# Shaping a minibinder against FlgA

The starting design is a 90-residue minibinder that lays helices 1 and 4 across strands and loops of Campylobacter FlgA, the flagellar basal body P-ring formation protein. Every structure and binding outcome here is computed rather than measured.

Target: MKIIFLILFTLLNFSQASNLELVKIALEKEFKNNFPKIIISQIDLKAKSLPKDFEQYTLLRIANGRFNQAQGFLRAEFKTPQNIQKNIFFRYFIQANLEVLKSQRIIKKGDKLKPFDYKNVLIDFNKVPLNALTLDDANNLTAKSNINKNRILKTNMFKITALIHKNDPIIGVLSEGNVDVLIELIALQNGNMGEKIRAKNKEGKVMQGIIIGKNRMILQ

Starting design: SKEMSEAQELLLEQFESLLIRQGLAEEPEMQEAVEYLKENPDMSLEEKKKFLDKVNDIVIKKIDLDEYDLKLFQKELKDIYEDVKEFEQQ

Backbone model:
Amino acid sequence: MKIIFLILFTLLNFSQASNLELVKIALEKEFKNNFPKIIISQIDLKAKSLPKDFEQYTLLRIANGRFNQAQGFLRAEFKTPQNIQKNIFFRYFIQANLEVLKSQRIIKKGDKLKPFDYKNVLIDFNKVPLNALTLDDANNLTAKSNINKNRILKTNMFKITALIHKNDPIIGVLSEGNVDVLIELIALQNGNMGEKIRAKNKEGKVMQGIIIGKNRMILQ
Amino acid sequence: SKEMSEAQELLLEQFESLLIRQGLAEEPEMQEAVEYLKENPDMSLEEKKKFLDKVNDIVIKKIDLDEYDLKLFQKELKDIYEDVKEFEQQ
């Protein structure tokens, strides 16, 4: 009896979320899509005015603004009880932190970035550099210059170490269902994982493919 | 400030955030730009565009950003303008 009542009470409270809370939930989802490691502690919304029947509106979506700064605006698209679409604009403000990389030792010019060179730190989102380096992007990087200890790492401090160099012998993979055809190629461009490059076969025919490894690309 | 329009507040907030995140918040010319926005609290959209164009010119001529950081700054200025424009046209 008590357990069933508690579960029902919890479900009823969940179903009573205000339309402002629904907009905040949608906004949080947009930020987590853009920054999977973001930790949001507070969201504030402001509007000039709200309709008297605002809580009877149904939220359809929020407009896809950039959602990459701690403050901005959004367009919330609603349907009224009369089945009319209506937009309401909000100013938004978030308090959040983001995990980024910080050097924990000197990184010399020309060195490949290694796991012991950095630590993952949680920084106020308002203070995170626009091109801050995250753990997901820390592979295949070479320092362009000396980087002192305790620096927030940024993507422009590094060049991508090329996995394939121009004139390298490489293997092109052409997939047909369950069968892969392997073609010997010579790279015509430098490139890294996931980049599209040109290559030629032994007859000089030019092909394009996406790099999937040190000596491999998937032909397009 | 107490007369500042909502669109001007959006511009100021996003511009200040951009300066902080680009490491430009302590540059004297950027501090002057922030004060200009506060002193002119209800600029037209055309005036906002001219302001952002002047900021870009200042950064090119007086602030030594590398090419990557400059392109990033310019993209963000354009995006701020488009956000403010959309907000005003509601």

On helix 1, the binder's Glu9 and Glu13 form salt bridges with FlgA's Arg91, while Arg21 hydrogen-bonds to the target's backbone. On helix 4, Glu76 and Asp83 pair with FlgA's Arg66, and Phe87 rests on its Phe73. All mutations are in the binder, and each step is compared with the parent sequence, the best design so far.

## Step 1

Q: What follows from glutamate 6 to aspartate with aspartate 66 to tyrosine?

A: Predicted binding is much weaker, with no reliable pose. Glu6 only grazes the target, whereas the loop residue Asp66 hydrogen-bonds to FlgA's Asn156. A bulky ring may not fit there.

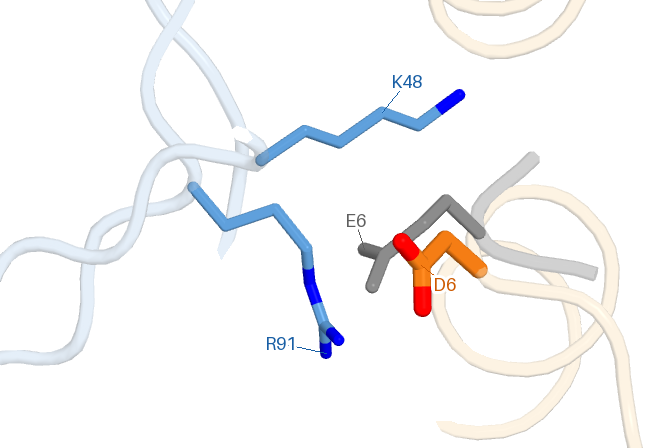
Glutamate 6 to aspartate near FlgA's Lys48 and Arg91, with the old side chain gray, the new orange and the target's residues blue. The close-ups each come from a single predicted structure, whose polar contacts are dashed; the text counts only contacts that most of the models share.

## Step 2

Q: What about arginine 21 to leucine, aspartate 83 to leucine and phenylalanine 87 to proline?

A: Predicted binding falls sharply, and no convincing complex forms. Leucine can reproduce neither Arg21's hydrogen bonds to the backbone of FlgA's Asn68 and Val128 nor Asp83's salt bridge. Proline may also disrupt helix 4.

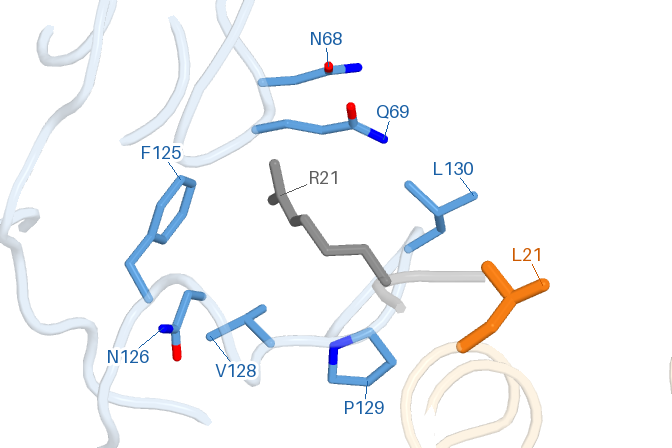
Arginine 21 to leucine near FlgA's Asn68, Val128 and Leu130.

## Step 3

Q: How does helix 4 take tyrosine 68 to leucine, aspartate 83 to phenylalanine and phenylalanine 87 to leucine?

A: Predicted binding is far weaker, and the placement uncertain. The mutations remove Tyr68's ring from FlgA's Asn131 and Asn156, Phe87's ring from Phe73, and the charge facing Arg66. Any of these could matter.

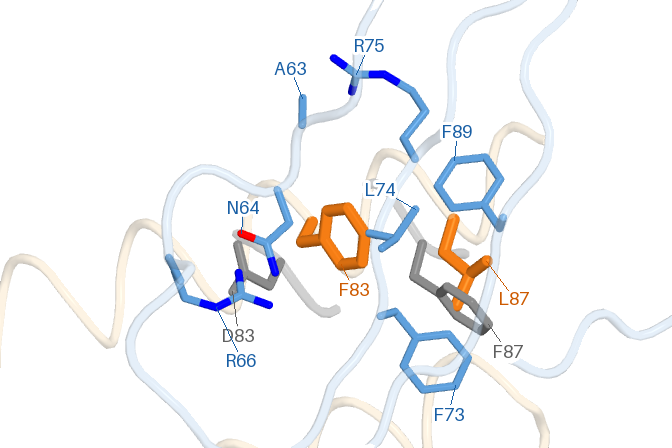
Aspartate 83 to phenylalanine and phenylalanine 87 to leucine near FlgA's Arg66 and Phe73.

## Step 4

Q: And aspartate 79 to phenylalanine with phenylalanine 87 to isoleucine?

A: Predicted binding weakens. Phe79 still lies against FlgA's Arg66, but Ile87 loses the target's Phe73 and only brushes Arg91. The lost packing and lost negative charge are both plausible causes.

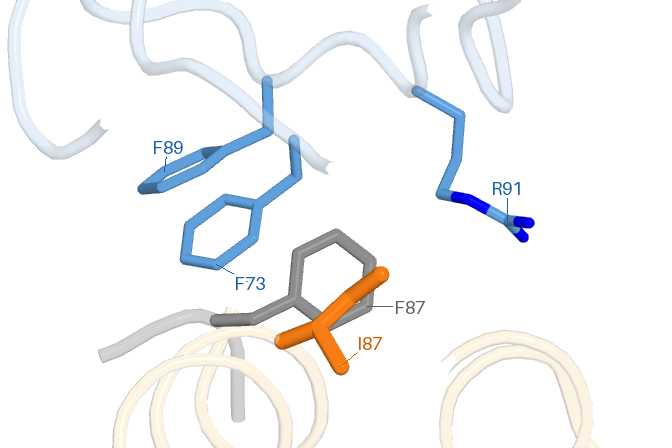
Phenylalanine 87 to isoleucine near FlgA's Phe73, Phe89 and Arg91.

## Step 5

Q: What comes of glutamate 13 to aspartate and tyrosine 68 to glutamate?

A: Predicted binding is stronger, and this becomes the parent sequence. Asp13 gives up FlgA's Phe93 but keeps the Arg91 salt bridge, and its backbone hydrogen-bonds to Gln71. Glu68 stays against the target's Asn156, where an acid may suit the polar surroundings.

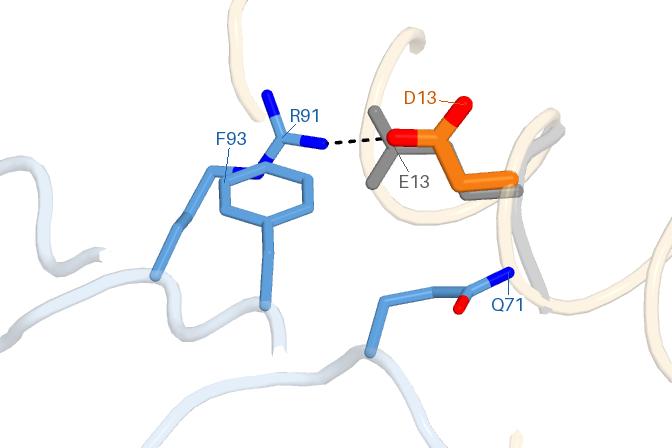
Glutamate 13 to aspartate near FlgA's Gln71, Arg91 and Phe93.

## Step 6

Q: What do serine 17 to threonine and glutamine 22 to alanine do?

A: They strengthen predicted binding and are carried forward. Thr17 rests on FlgA's Gln69, where serine made little contact. Ala22 draws back from the target's Leu130, while the binder's Leu18 settles onto it and Arg21 gains Val128 and Pro129. Helix 1 may sit more snugly.

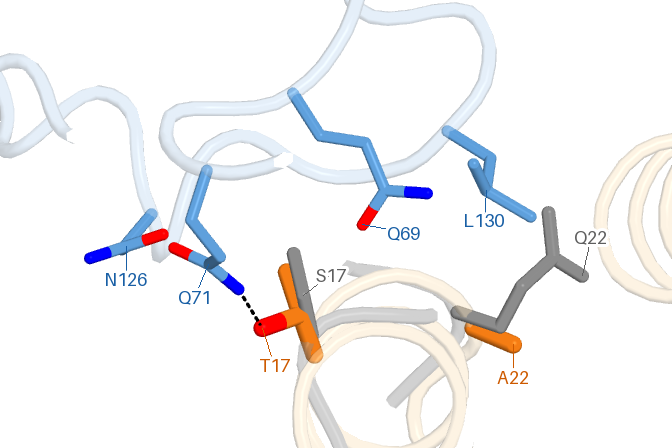
Serine 17 to threonine and glutamine 22 to alanine near FlgA's Gln69 and Leu130.

## Step 7

Q: What happens with arginine 21 to lysine, leucine 72 to phenylalanine and phenylalanine 87 to valine?

A: Much weaker binding is predicted. Lys21 keeps the charge but loses the hydrogen bonds to FlgA's Asn68 and Val128, suggesting that arginine's branched tip matters. Phe72 hardly reaches the target's Leu130 and Asn131, which leucine covered, and Val87 retains Phe73 but not Arg91.

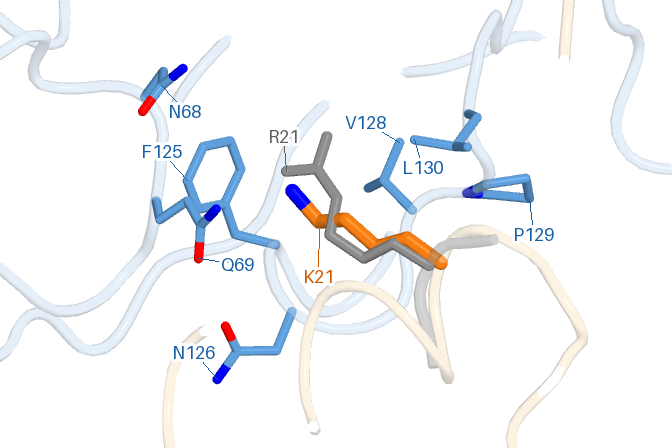
Arginine 21 to lysine near FlgA's Asn68, Asn126, Val128 and Leu130.

## Step 8

Q: How about glutamate 9 to arginine with leucine 10 to serine?

A: Predicted binding is essentially unchanged, and the parent sequence stays. Position 9 now only skims FlgA's Arg91 with either charge. Ser10 trades the target's Gly72 and Arg91 for Phe73, while the binder's Glu6 pairs with Arg91, perhaps compensating.

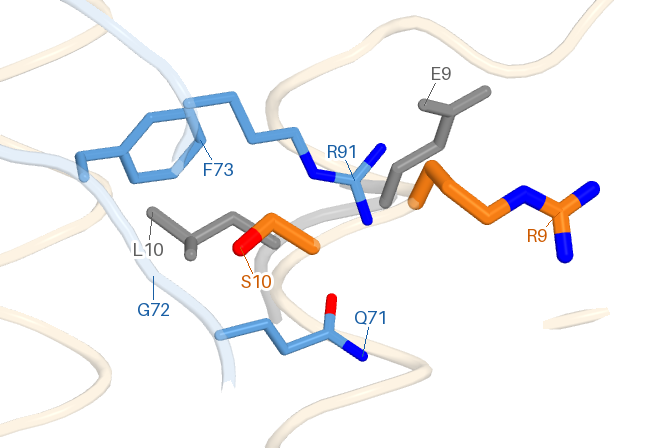
Leucine 10 to serine and glutamate 9 to arginine near FlgA's Gly72, Phe73 and Arg91.

## Step 9

Q: Where do leucine 18 to tyrosine and aspartate 66 to methionine lead?

A: To much weaker predicted binding, without a dependable pose. Tyrosine may crowd FlgA's Leu130, where Leu18 sat. Asp66 only lightly touches the target's Asn156 in the parent sequence, so contacts say little about its role.

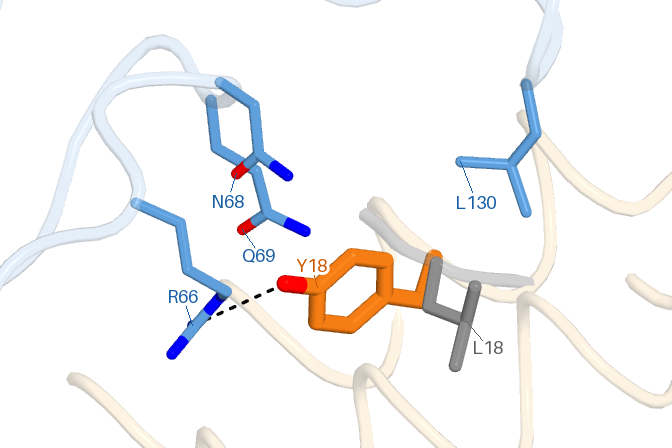
Leucine 18 to tyrosine near FlgA's Asn68, Gln69 and Leu130.

## Step 10

Q: What of glutamate 6 to glutamine, isoleucine 20 to tyrosine and alanine 22 to valine?

A: Predicted binding is weaker. Gln6 stays peripheral, and Tyr20 keeps isoleucine's contact with FlgA's Lys127. Val22 presses on the target's Leu130, but the binder's Leu18 loses it and Arg21 loses packing against Val128. Added bulk may nudge helix 1 aside.

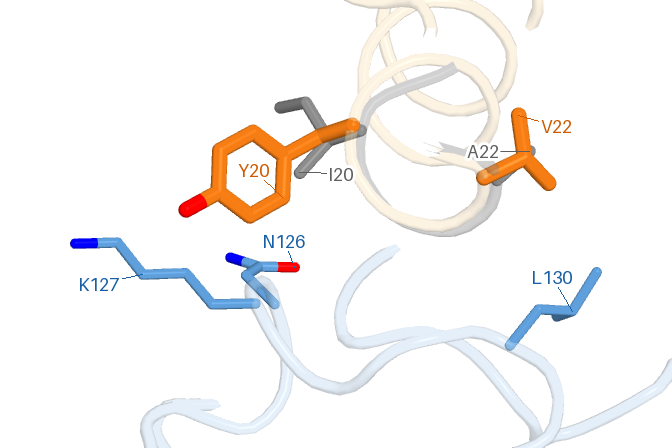
Isoleucine 20 to tyrosine and alanine 22 to valine near FlgA's Lys127 and Leu130.

## Step 11

Q: How do glutamate 6 to arginine and leucine 10 to phenylalanine fare?

A: They weaken predicted binding. Phe10 adds FlgA's Phe73 to leucine's contacts, but Arg6 meets the target's Lys48, where like charges may repel. The binder's Arg21 also loses packing against Val128 and Pro129.

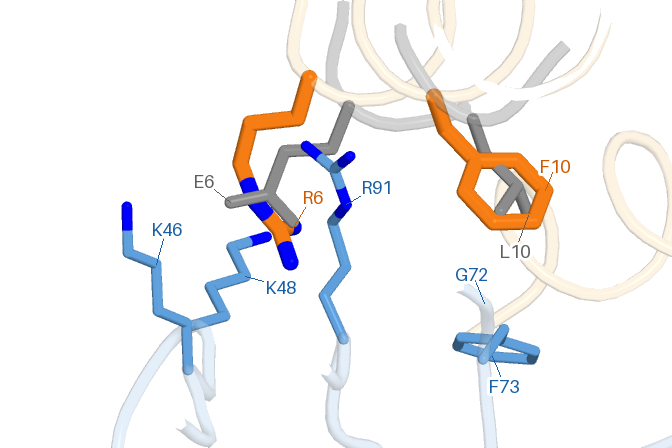
Leucine 10 to phenylalanine and glutamate 6 to arginine near FlgA's Lys48, Phe73 and Arg91.

## Step 12

Q: What results from arginine 21 to serine, alanine 22 to lysine and aspartate 83 to methionine?

A: Predicted binding is far weaker, and the binder sits differently. Neither Ser21 nor Lys22 holds a lasting contact, and Met83 leaves FlgA's Arg66 and Phe73 for Asn64 and Phe89. Both helices have probably lost an anchor.

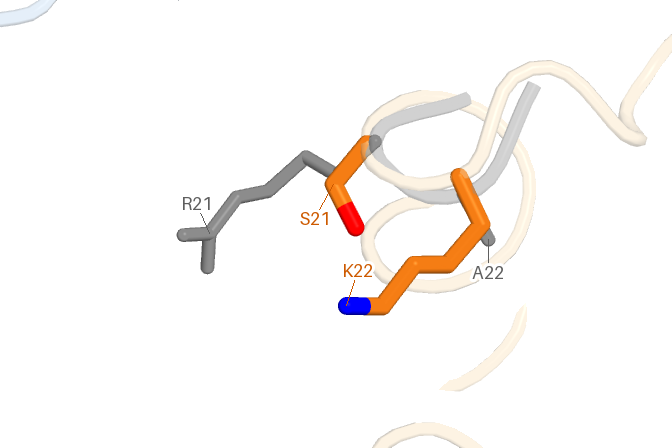
Arginine 21 to serine and alanine 22 to lysine, with the old binder overlaid on the new pose and no target residue close enough to draw.

## Step 13

Q: And glutamate 6 to proline, aspartate 13 to glutamate and threonine 17 to serine?

A: Predicted binding declines. Glu13 keeps the salt bridge to FlgA's Arg91, but Ser17 loosens from Gln69, and the binder's Arg21 loses its hydrogen bonds to Asn68 and Val128. Either reversion could contribute, as could Pro6 distorting helix 1.

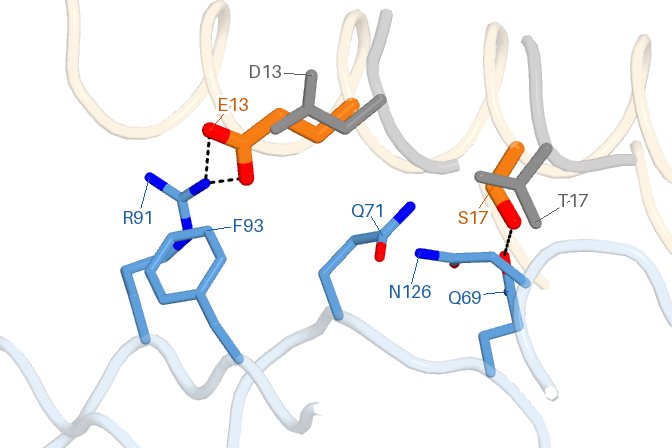
Aspartate 13 to glutamate and threonine 17 to serine near FlgA's Gln69, Gln71 and Arg91.

## Step 14

Q: What follows from glutamate 9 to lysine, glutamate 76 to leucine and glutamine 90 to asparagine?

A: Stronger binding is predicted, giving a new parent sequence. Position 76 shifts from FlgA's Leu130 to Asn68, while Lys9 stays marginal and Asn90 keeps the target's Phe89. The binder's Glu6 gains a salt bridge to Arg91, and Gln14 hydrogen-bonds to Gln69 and Gln71. These indirect gains may explain the result.

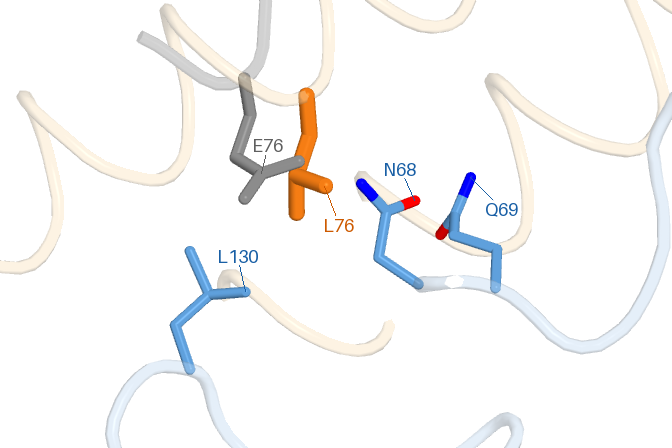
Glutamate 76 to leucine near FlgA's Asn68, Gln69 and Leu130.

## Step 15

Q: What about aspartate 13 to leucine, glutamate 68 to threonine and aspartate 83 to arginine?

A: Predicted binding is weaker. Leu13 and Arg83 forfeit salt bridges to FlgA's Arg91 and Arg66, and Thr68 loses hydrogen bonds to its Asn131, Thr155 and Asn156. This surface seems to prefer acids.

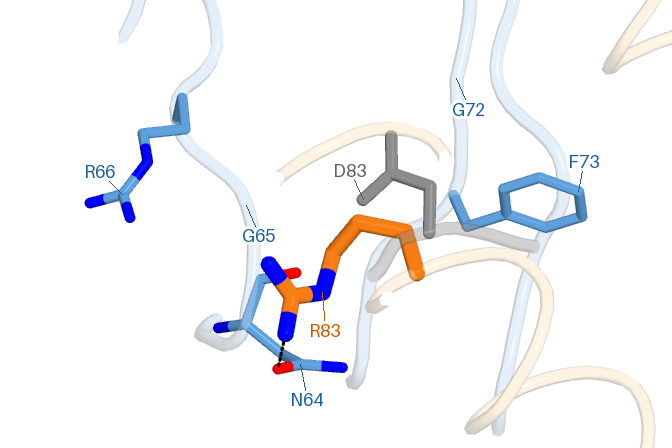
Aspartate 83 to arginine near FlgA's Asn64, Arg66 and Phe73.

## Step 16

Q: What do glutamine 14 to threonine, leucine 76 to lysine and phenylalanine 87 to valine bring?

A: Weaker predicted binding. Thr14 loses the hydrogen bonds to FlgA's Gln69 and Gln71, and Lys76 moves from Asn68 to Leu130. Val87 touches the target's Phe89 and Arg91 as well as Phe73, so lost packing there is not an obvious cause.

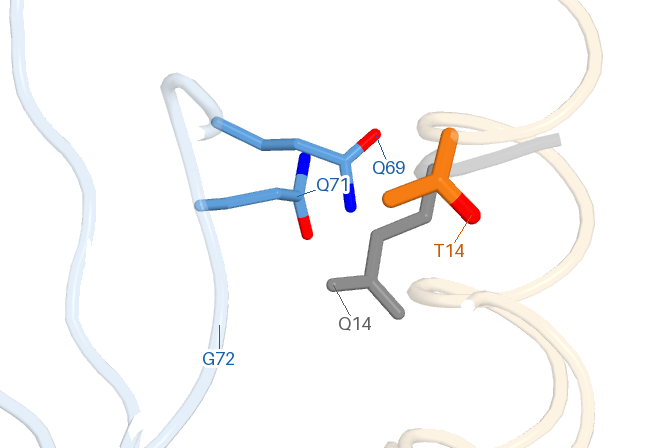
Glutamine 14 to threonine near FlgA's Gln69, Gln71 and Gly72.

## What FlgA wants from a binder

The best design comes from step 14 and keeps the mutations of steps 5 and 6. Its modelled interface is confident, and its predicted binding is much stronger than the start's.

Final design: SKEMSEAQKLLLDQFETLLIRAGLAEEPEMQEAVEYLKENPDMSLEEKKKFLDKVNDIVIKKIDLDEEDLKLFQKLLKDIYEDVKEFEQN

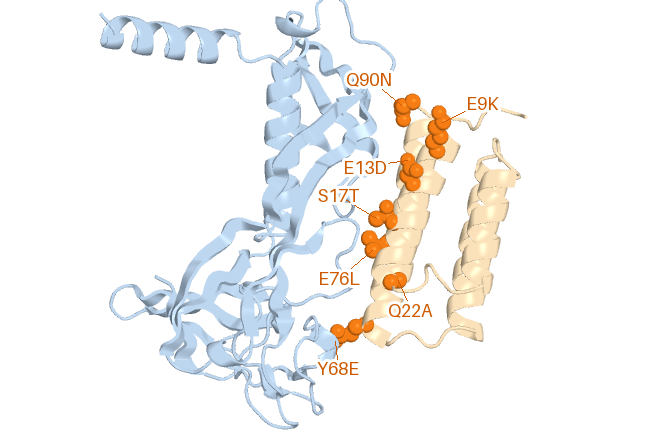
The final complex, with FlgA pale blue, the binder pale orange and side chains that differ from the start as orange spheres.

Because mutations always come in groups, individual roles remain inferences. On helix 1, the predictions favor acids at 6 and 13 facing FlgA's Arg91, glutamine at 14 for hydrogen bonds, and arginine at 21 to grip the backbone of the target's Asn68 and Val128. Compact Thr17 and Ala22 flank that arginine, while position 9 tolerates a positive charge.

In helix 4 and the preceding loop, they favor Asp66 and Glu68 beside FlgA's Asn156, leucines at 72 and 76 against its Leu130 and Asn68, and acids at 83 and 86 toward its Arg66 and Arg75. Phe87 supplies a ring against the target's Phe73.

The predictions argue against replacing Arg21, even with lysine, or Asp66, Asp83 or Phe87. They also discourage extra bulk around FlgA's Leu130 and proline in either helix.